Engineer: The target is chicken protein S100-A11: MSKVSPTETERCIESLLAVFQRYAGREGDNLKLSKKEFRTFMNTELASFTKNQKDPAVVDRMMKRLDINSDGQLDFQEFLNLIGGIAVACHDALLVQPPHP

The starting minibinder is: SAPALKAIIRNATKHAIILVAVVGGSREGRRLSRKVARIAREARRPGMDDEKELKRFIEELKDINSRLINLLAQ

Predicted starting complex, target first:
Amino acid sequence: MSKVSPTETERCIESLLAVFQRYAGREGDNLKLSKKEFRTFMNTELASFTKNQKDPAVVDRMMKRLDINSDGQLDFQEFLNLIGGIAVACHDALLVQPPHP
Amino acid sequence: SAPALKAIIRNATKHAIILVAVVGGSREGRRLSRKVARIAREARRPGMDDEKELKRFIEELKDINSRLINLLAQ
């Protein structure tokens, strides 16, 4: 039986996990994003969306709204809620290019 | 110029998208989200080079972004 390579969707999921883990371990708890780690993620990985908004109060309020369990950190589910919201909003505004054929 | 104004609209739309991703589940957030999407589509409509209209879109997006920031604070 030949070895099965991950599909494009599986690679996307793996990439999201890798990104979360890259930022979520810098301050100790590697299962959650601290406020500082979240701010760094936003300004690094979503720079094209955030480059004209540098007010830390906006990012803090975003985190407060995303933090469903109110523990002051974002778990992976809460992180994915943000990613999903961005993806839907991009789709509605037709900002992304079609995928490769 | 129309291309420069369209670039401003794209950047303002990206900023609004971040805010919509967080507050777009509320009734007012969904209303503002639909306005952002409408403006983005209108600005990209083939033949859209009316600078007055594009400047009006920019002012609408500025207002929407302010409202989204206010909604985020609630």

Analyst: All structures and binding outcomes here are computed predictions, not measurements.

Engineer: The first step makes binder replacements Lys14Leu, Gly24Arg and Ile69Glu. Lys14 rests on target Phe49; the other two have little contact. Would this be a step backward?

Analyst: No, the prediction is more like standing still, so the starting sequence remains the working design. Arg24 reaches target Gly85 and Glu69 hydrogen-bonds to target Gln53, but binder Ile18 loses target Met42 and Met62, perhaps cancelling the gains.

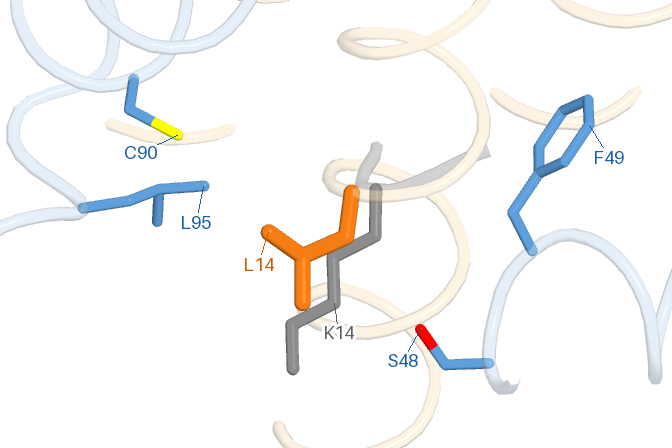
Lys14Leu, with the old side chain gray, the new one orange, and target residues including Phe49 and Leu95 blue. Here and below, any dashes link polar atoms that lie close in one sampled model; a bond that most other predictions lack is treated as absent in the text.

Engineer: Real talk, are Lys14Ile, Ile17His and Ala40Val bad news for binding? Ile17 lies against target Phe49, Ile86, Ala89, Cys90 and Leu95.

Analyst: Yes, predicted binding suffers. The binder shifts, and His17 keeps only Ala89 and Cys90 of those partners. A polar ring may suit this greasy patch poorly.

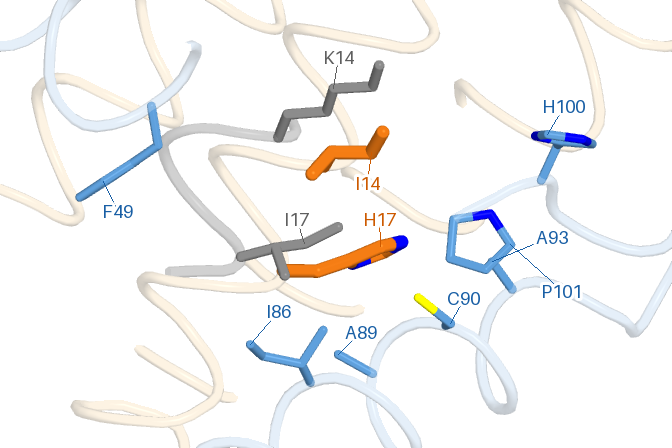
Ile17His and Lys14Ile with target Phe49, Ala89, Cys90 and Pro101.

Engineer: Binder His15 touches target Gln53, and binder Arg41 hydrogen-bonds to target Asp92's backbone. In the model, do His15Phe, Val23Trp and Arg41Ser tighten or loosen the complex?

Analyst: They loosen it greatly. No reliable arrangement emerges, so contacts cannot explain why.

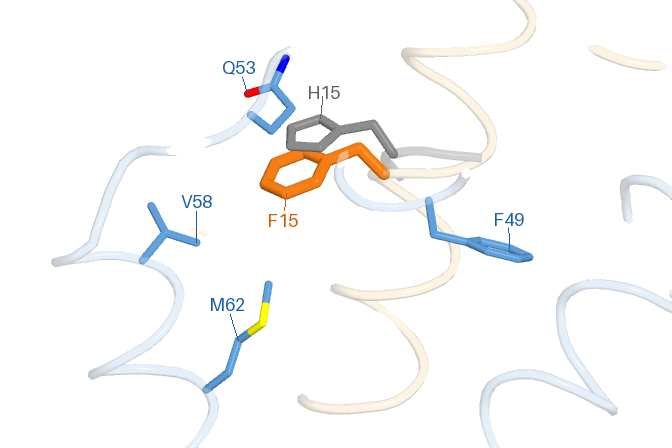
His15Phe with target Phe49, Gln53, Val58 and Met62.

Engineer: Binder Val22 meets target Met62, Arg65 and Leu66. Can a variant with Lys14Thr, Val22Ala and Ala37Val out-bind the working design?

Analyst: No, it probably falls short in the prediction. Ala22 reaches only target Met62, so alanine may be too small here.

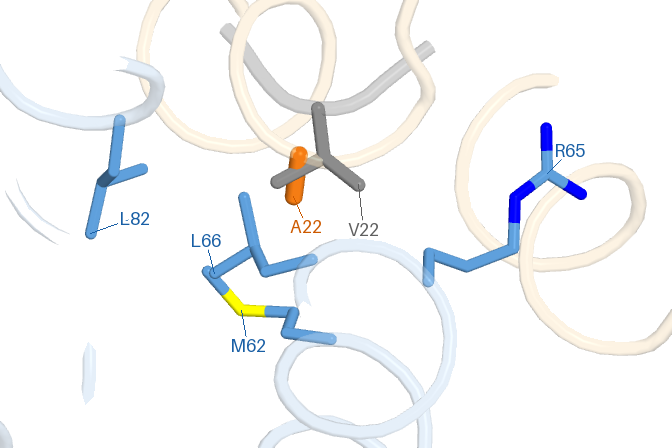
Val22Ala with target Met62, Arg65 and Leu66.

Engineer: Might Lys14Phe, His15Glu and Ile18Val be expected to weaken binding? Ile18 sits among target Met42, Phe49, Met62 and Ile86.

Analyst: No, better binding is expected, and this becomes the working design. Phe14 meets target Leu46, while Glu15 touches target Phe49 and hydrogen-bonds to target Gln53. These gains may outweigh Val18 losing both methionines.

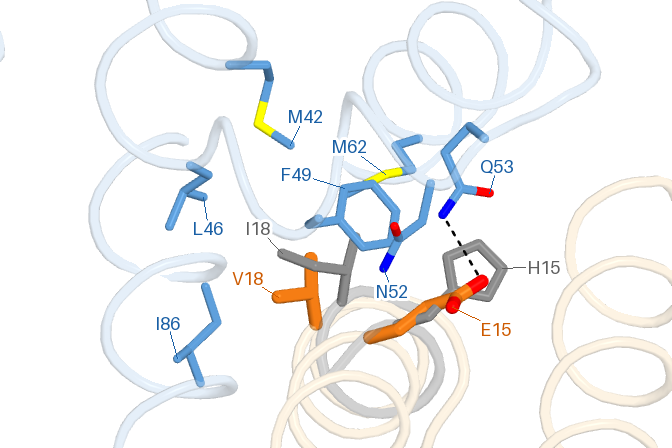
Ile18Val and His15Glu with target Phe49, Gln53, Met62 and Ile86.

Engineer: Would Ala12Leu and Phe14Leu be a step backward? Ala12 has no lasting contact, and Phe14 leans on target Leu46.

Analyst: Yes, predicted binding worsens. Leu12 finds no partner, Leu14 only grazes target Leu94, and binder Val18 loses target Ile86, suggesting looser packing.

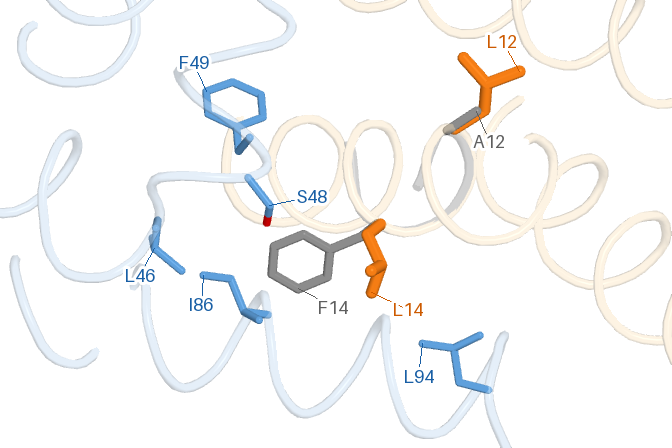
Phe14Leu and Ala12Leu with target Leu46, Phe49 and Leu94.

Engineer: Are Val18Trp, Arg41Val and Arg44Trp bad news? Val18 touches target Phe49 and Ile86; Arg44 hydrogen-bonds to the target backbone at Ala93 and Leu94.

Analyst: Yes, modelled binding suffers badly. Trp18 spreads across target residues including Met42, Val58 and Met62, but neighboring contacts rearrange and Arg44's bonds vanish. Excess bulk or those lost bonds could be responsible.

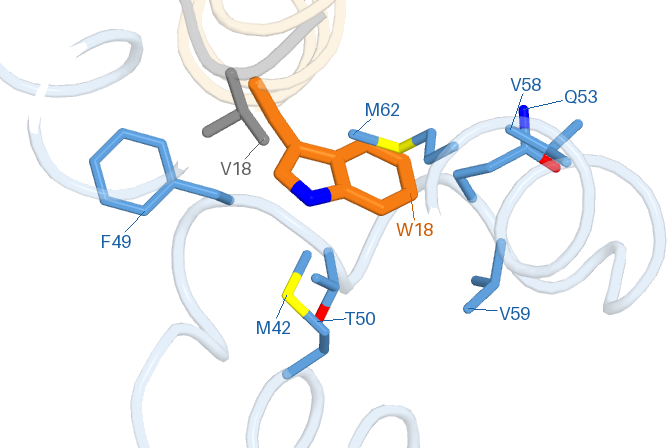
Val18Trp with target Met42, Phe49, Val58 and Met62.

Engineer: In the model, do Phe14Leu, Glu15Gln and Val18Leu tighten or loosen the complex? The outgoing residues cover target Leu46, Phe49, Gln53 and Ile86.

Analyst: They tighten it, and all three enter the working design. Leu18 regains target Met42 and Met62, Leu14 meets target Ser48 and Phe49, and Gln15 touches target Asn52 and Gln53. Leu18 plausibly fills the hydrophobic hollow better, and the effect of Phe14Leu seems to depend on its neighbors.

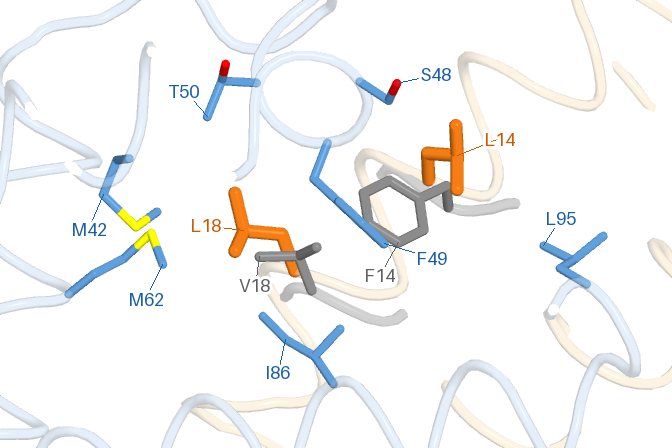
Val18Leu and Phe14Leu with target Met42, Ser48, Phe49 and Met62.

Engineer: Can a variant with Arg10Gln, Asn11Ser and Leu14Phe out-bind that? Arg10 has no stable partner, Asn11 touches target Lys51, and Leu14 covers target Ser48 and Phe49.

Analyst: No, it is predicted to fall short. Phe14 adds target Leu94, but Ser11 scarcely reaches Lys51, and hydrogen bonds to target Asp92 and Arg65 disappear elsewhere, possibly costing more than the ring gains.

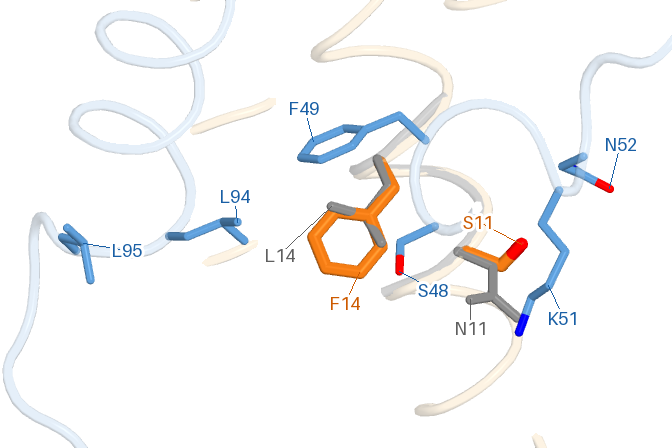
Leu14Phe and Asn11Ser with target Phe49, Lys51 and Leu94.

Engineer: Might Asn11Asp and Gly24Arg be expected to give poorer binding? Asn11 rests against target Lys51, while Gly24, in a loop, has no regular contact.

Analyst: No, the variant is expected to bind better, and both join the working design. Asp11 forms a salt bridge with Lys51, whereas Arg24 only brushes target Gly85. The charge pair is a plausible reason, though neither replacement is tested alone.

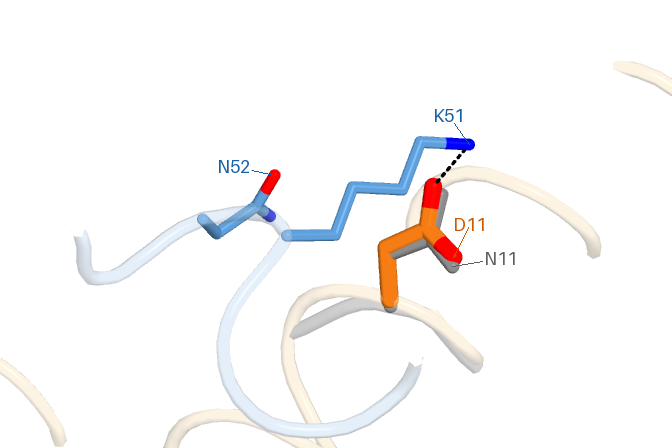
Asn11Asp with target Lys51 and Asn52.

Engineer: Would Leu14Val and Arg44Val set the binder back? Leu14 covers target Ser48 and Phe49, and Arg44 bonds to the target backbone.

Analyst: Yes, predicted binding worsens sharply. Val14 keeps only Phe49 as a partner, and Val44 loses steady contact. Both are probably too short, and valine's side chain cannot donate hydrogen bonds.

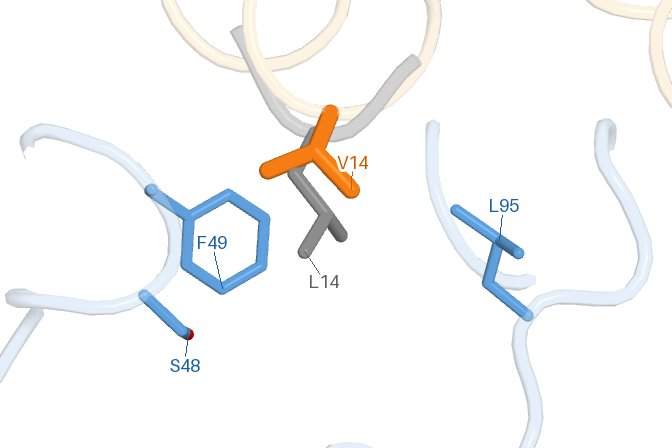
Leu14Val with target Ser48, Phe49 and Leu95.

Engineer: Frankly, are Ala37Lys and Arg44Ile bad news? In the binder's second helix, Ala37 touches target Asp92 and Ala93, and Arg44 holds target Ala93 and Leu94.

Analyst: Yes, computed binding suffers. Lys37 touches Asp92 without a salt bridge, and Ile44 moves to target Val96 and Gln97. That packing apparently cannot replace arginine's hydrogen bonds.

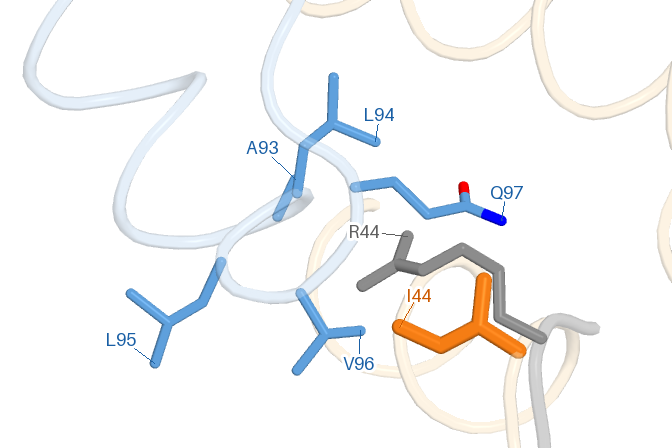
Arg44Ile with target Ala93, Leu94, Val96 and Gln97.

Engineer: Do Leu14Asn, Gln15Glu and Val22Ala tighten or loosen the modelled complex? The old side chains' target partners include Phe49, Asn52 and Leu66, respectively.

Analyst: They loosen it severely. Asn14 hydrogen-bonds to target Ser48's backbone and Glu15 to target Gln53, but Ala22 again retains only target Met62. New polar bonds seem poor compensation for lost hydrophobic surface.

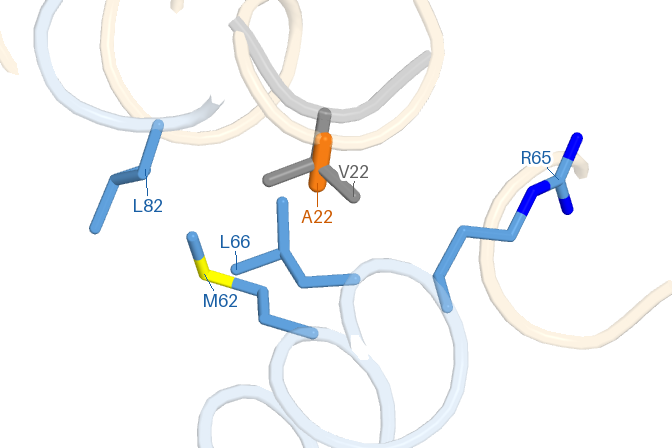
Val22Ala with target Met62, Arg65, Leu66 and Leu82.

Engineer: Can a variant with Asp11Pro, Val23Ala and Ala37Val out-bind the working design? Asp11 pairs with target Lys51, Val23 skims target Arg65, and Ala37 meets target Asp92 and Ala93.

Analyst: No, it falls short in the model. Val37 keeps the same partners, but Pro11 touches target Asn52 instead of Lys51. Losing the salt bridge may matter, and proline can also strain a helix.

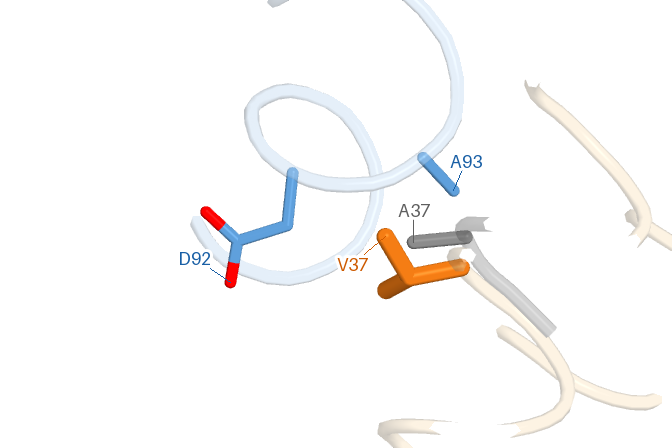
Ala37Val with target Asp92 and Ala93.

Engineer: Might Leu14Ala, Ser33Ala and Ala40Ile be expected to weaken binding? Leu14 lies on target Ser48 and Phe49; the other two hardly reach the target.

Analyst: Yes, much poorer binding is expected. Ile40 meets target Ala93 and Leu95, but Ala14 loses Ser48, and binder Arg10 comes close to target Lys51. Thinner packing and repulsion between positive charges may both contribute.

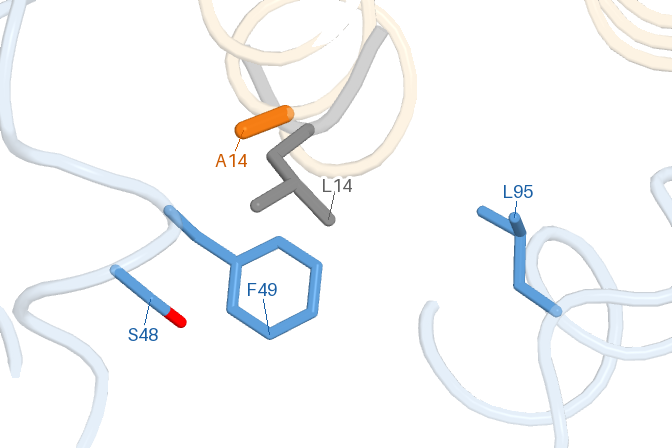
Leu14Ala with target Ser48, Phe49 and Leu95.

Engineer: Would Leu14Lys, Gln15Glu and Arg24Pro be a step backward? Leu14 and Gln15 span target Ser48, Phe49, Asn52 and Gln53, while Arg24 grazes target Gly85.

Analyst: Yes, predicted binding worsens greatly, although Lys14 hydrogen-bonds to target Ser48 and Glu15 to target Gln53. The contacts don't readily explain it; placing a charge against Phe49 or stiffening the binder's loop might be costly.

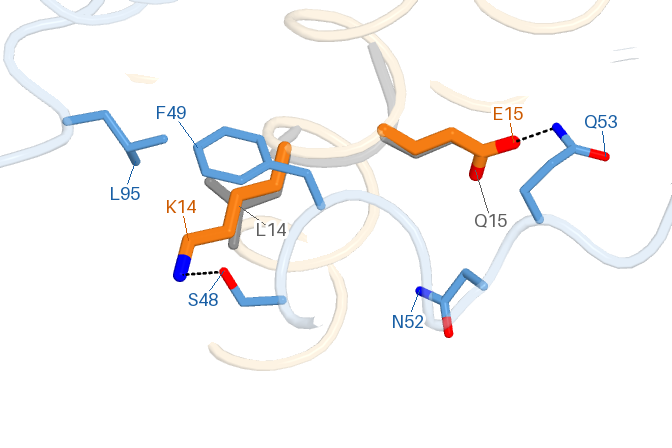
Leu14Lys and Gln15Glu with target Ser48, Phe49, Asn52 and Gln53.

Engineer: Are Ile17Tyr, Val22Leu and Leu72Trp bad news for binding? Ile17 nestles by target Phe49 and Ile86, Val22 by target Met62 and Leu66, and Leu72 by target Val58, Arg61 and Met62.

Analyst: Yes, predicted binding suffers heavily. The binder cannot be placed with confidence, so crowding by the larger side chains is only a guess.

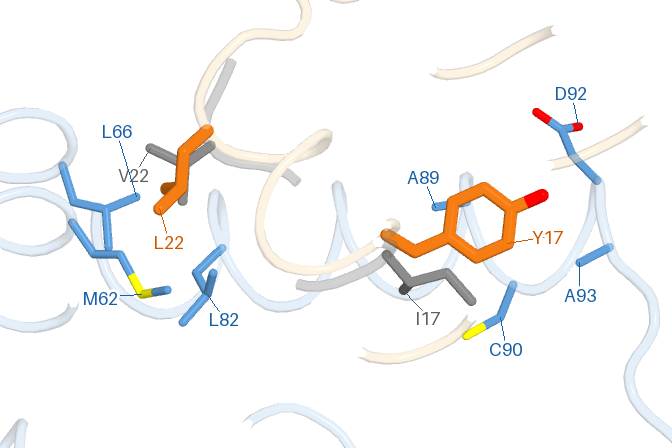
Ile17Tyr and Val22Leu with target Met62, Leu66, Ala89 and Cys90.

Engineer: In the model, do Asp11Gln, Thr13Asp and Arg41Ser tighten or loosen the complex? Asp11 pairs with target Lys51, Thr13 has no consistent partner, and Arg41 touches target Leu94.

Analyst: They loosen it greatly. Gln11 still touches Lys51 but loses the salt bridge, Asp13 finds no partner, and Ser41 shifts to target Val96 and Gln97. The missing charge pair may explain part of the drop.

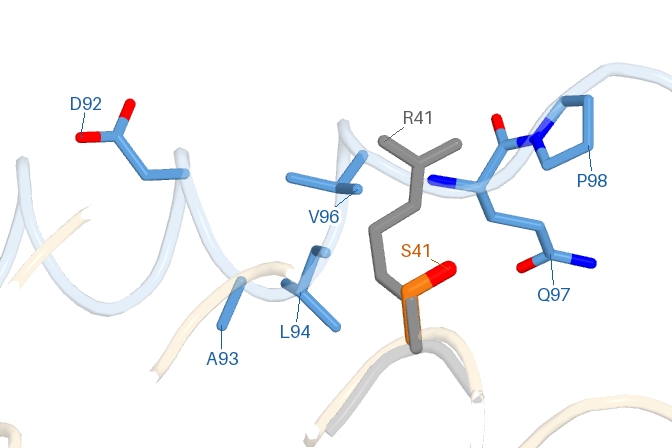
Arg41Ser with target Leu94, Val96 and Gln97.

Engineer: Which design is best overall?

Analyst: The working design from step ten, predicted to bind far better than the start. It carries Asn11Asp, Lys14Leu, His15Gln, Ile18Leu and Gly24Arg: SAPALKAIIRDATLQAILLVAVVRGSREGRRLSRKVARIAREARRPGMDDEKELKRFIEELKDINSRLINLLAQ

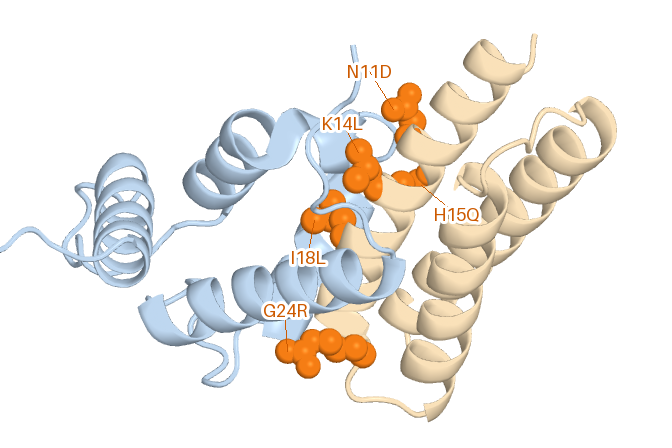
The final complex, with the target pale blue, the binder pale orange, and side chains that differ from the start as orange spheres.

Engineer: What does this target want from a binder?

Analyst: The predictions favor a first helix with a closely fitted aliphatic face. Binder Leu14, Ile17 and Leu18 gather around target Phe49, with Leu18 also reaching target Met42, Met62 and Ile86. Binder Ala21 fits against target Gly85 and Ile86, and binder Val22 against target Met62, Arg65 and Leu66. From the third helix, Leu72 covers target Val58, Arg61 and Met62, while Leu71's backbone hydrogen-bonds to target Arg65.

At the edges, they favor polar binder residues: acidic Asp11 opposite target Lys51, Gln15 beside target Asn52 and Gln53, and Arg44 donating hydrogen bonds to the target backbone at Ala93 and Leu94, with binder Arg41 alongside.

They argue against shrinking binder Leu14 or Val22, making positions 14 or 17 polar, putting bulky aromatics at 17, 18 or 72, and removing Arg41 or Arg44. Because every step combines replacements, each of these preferences is an inference.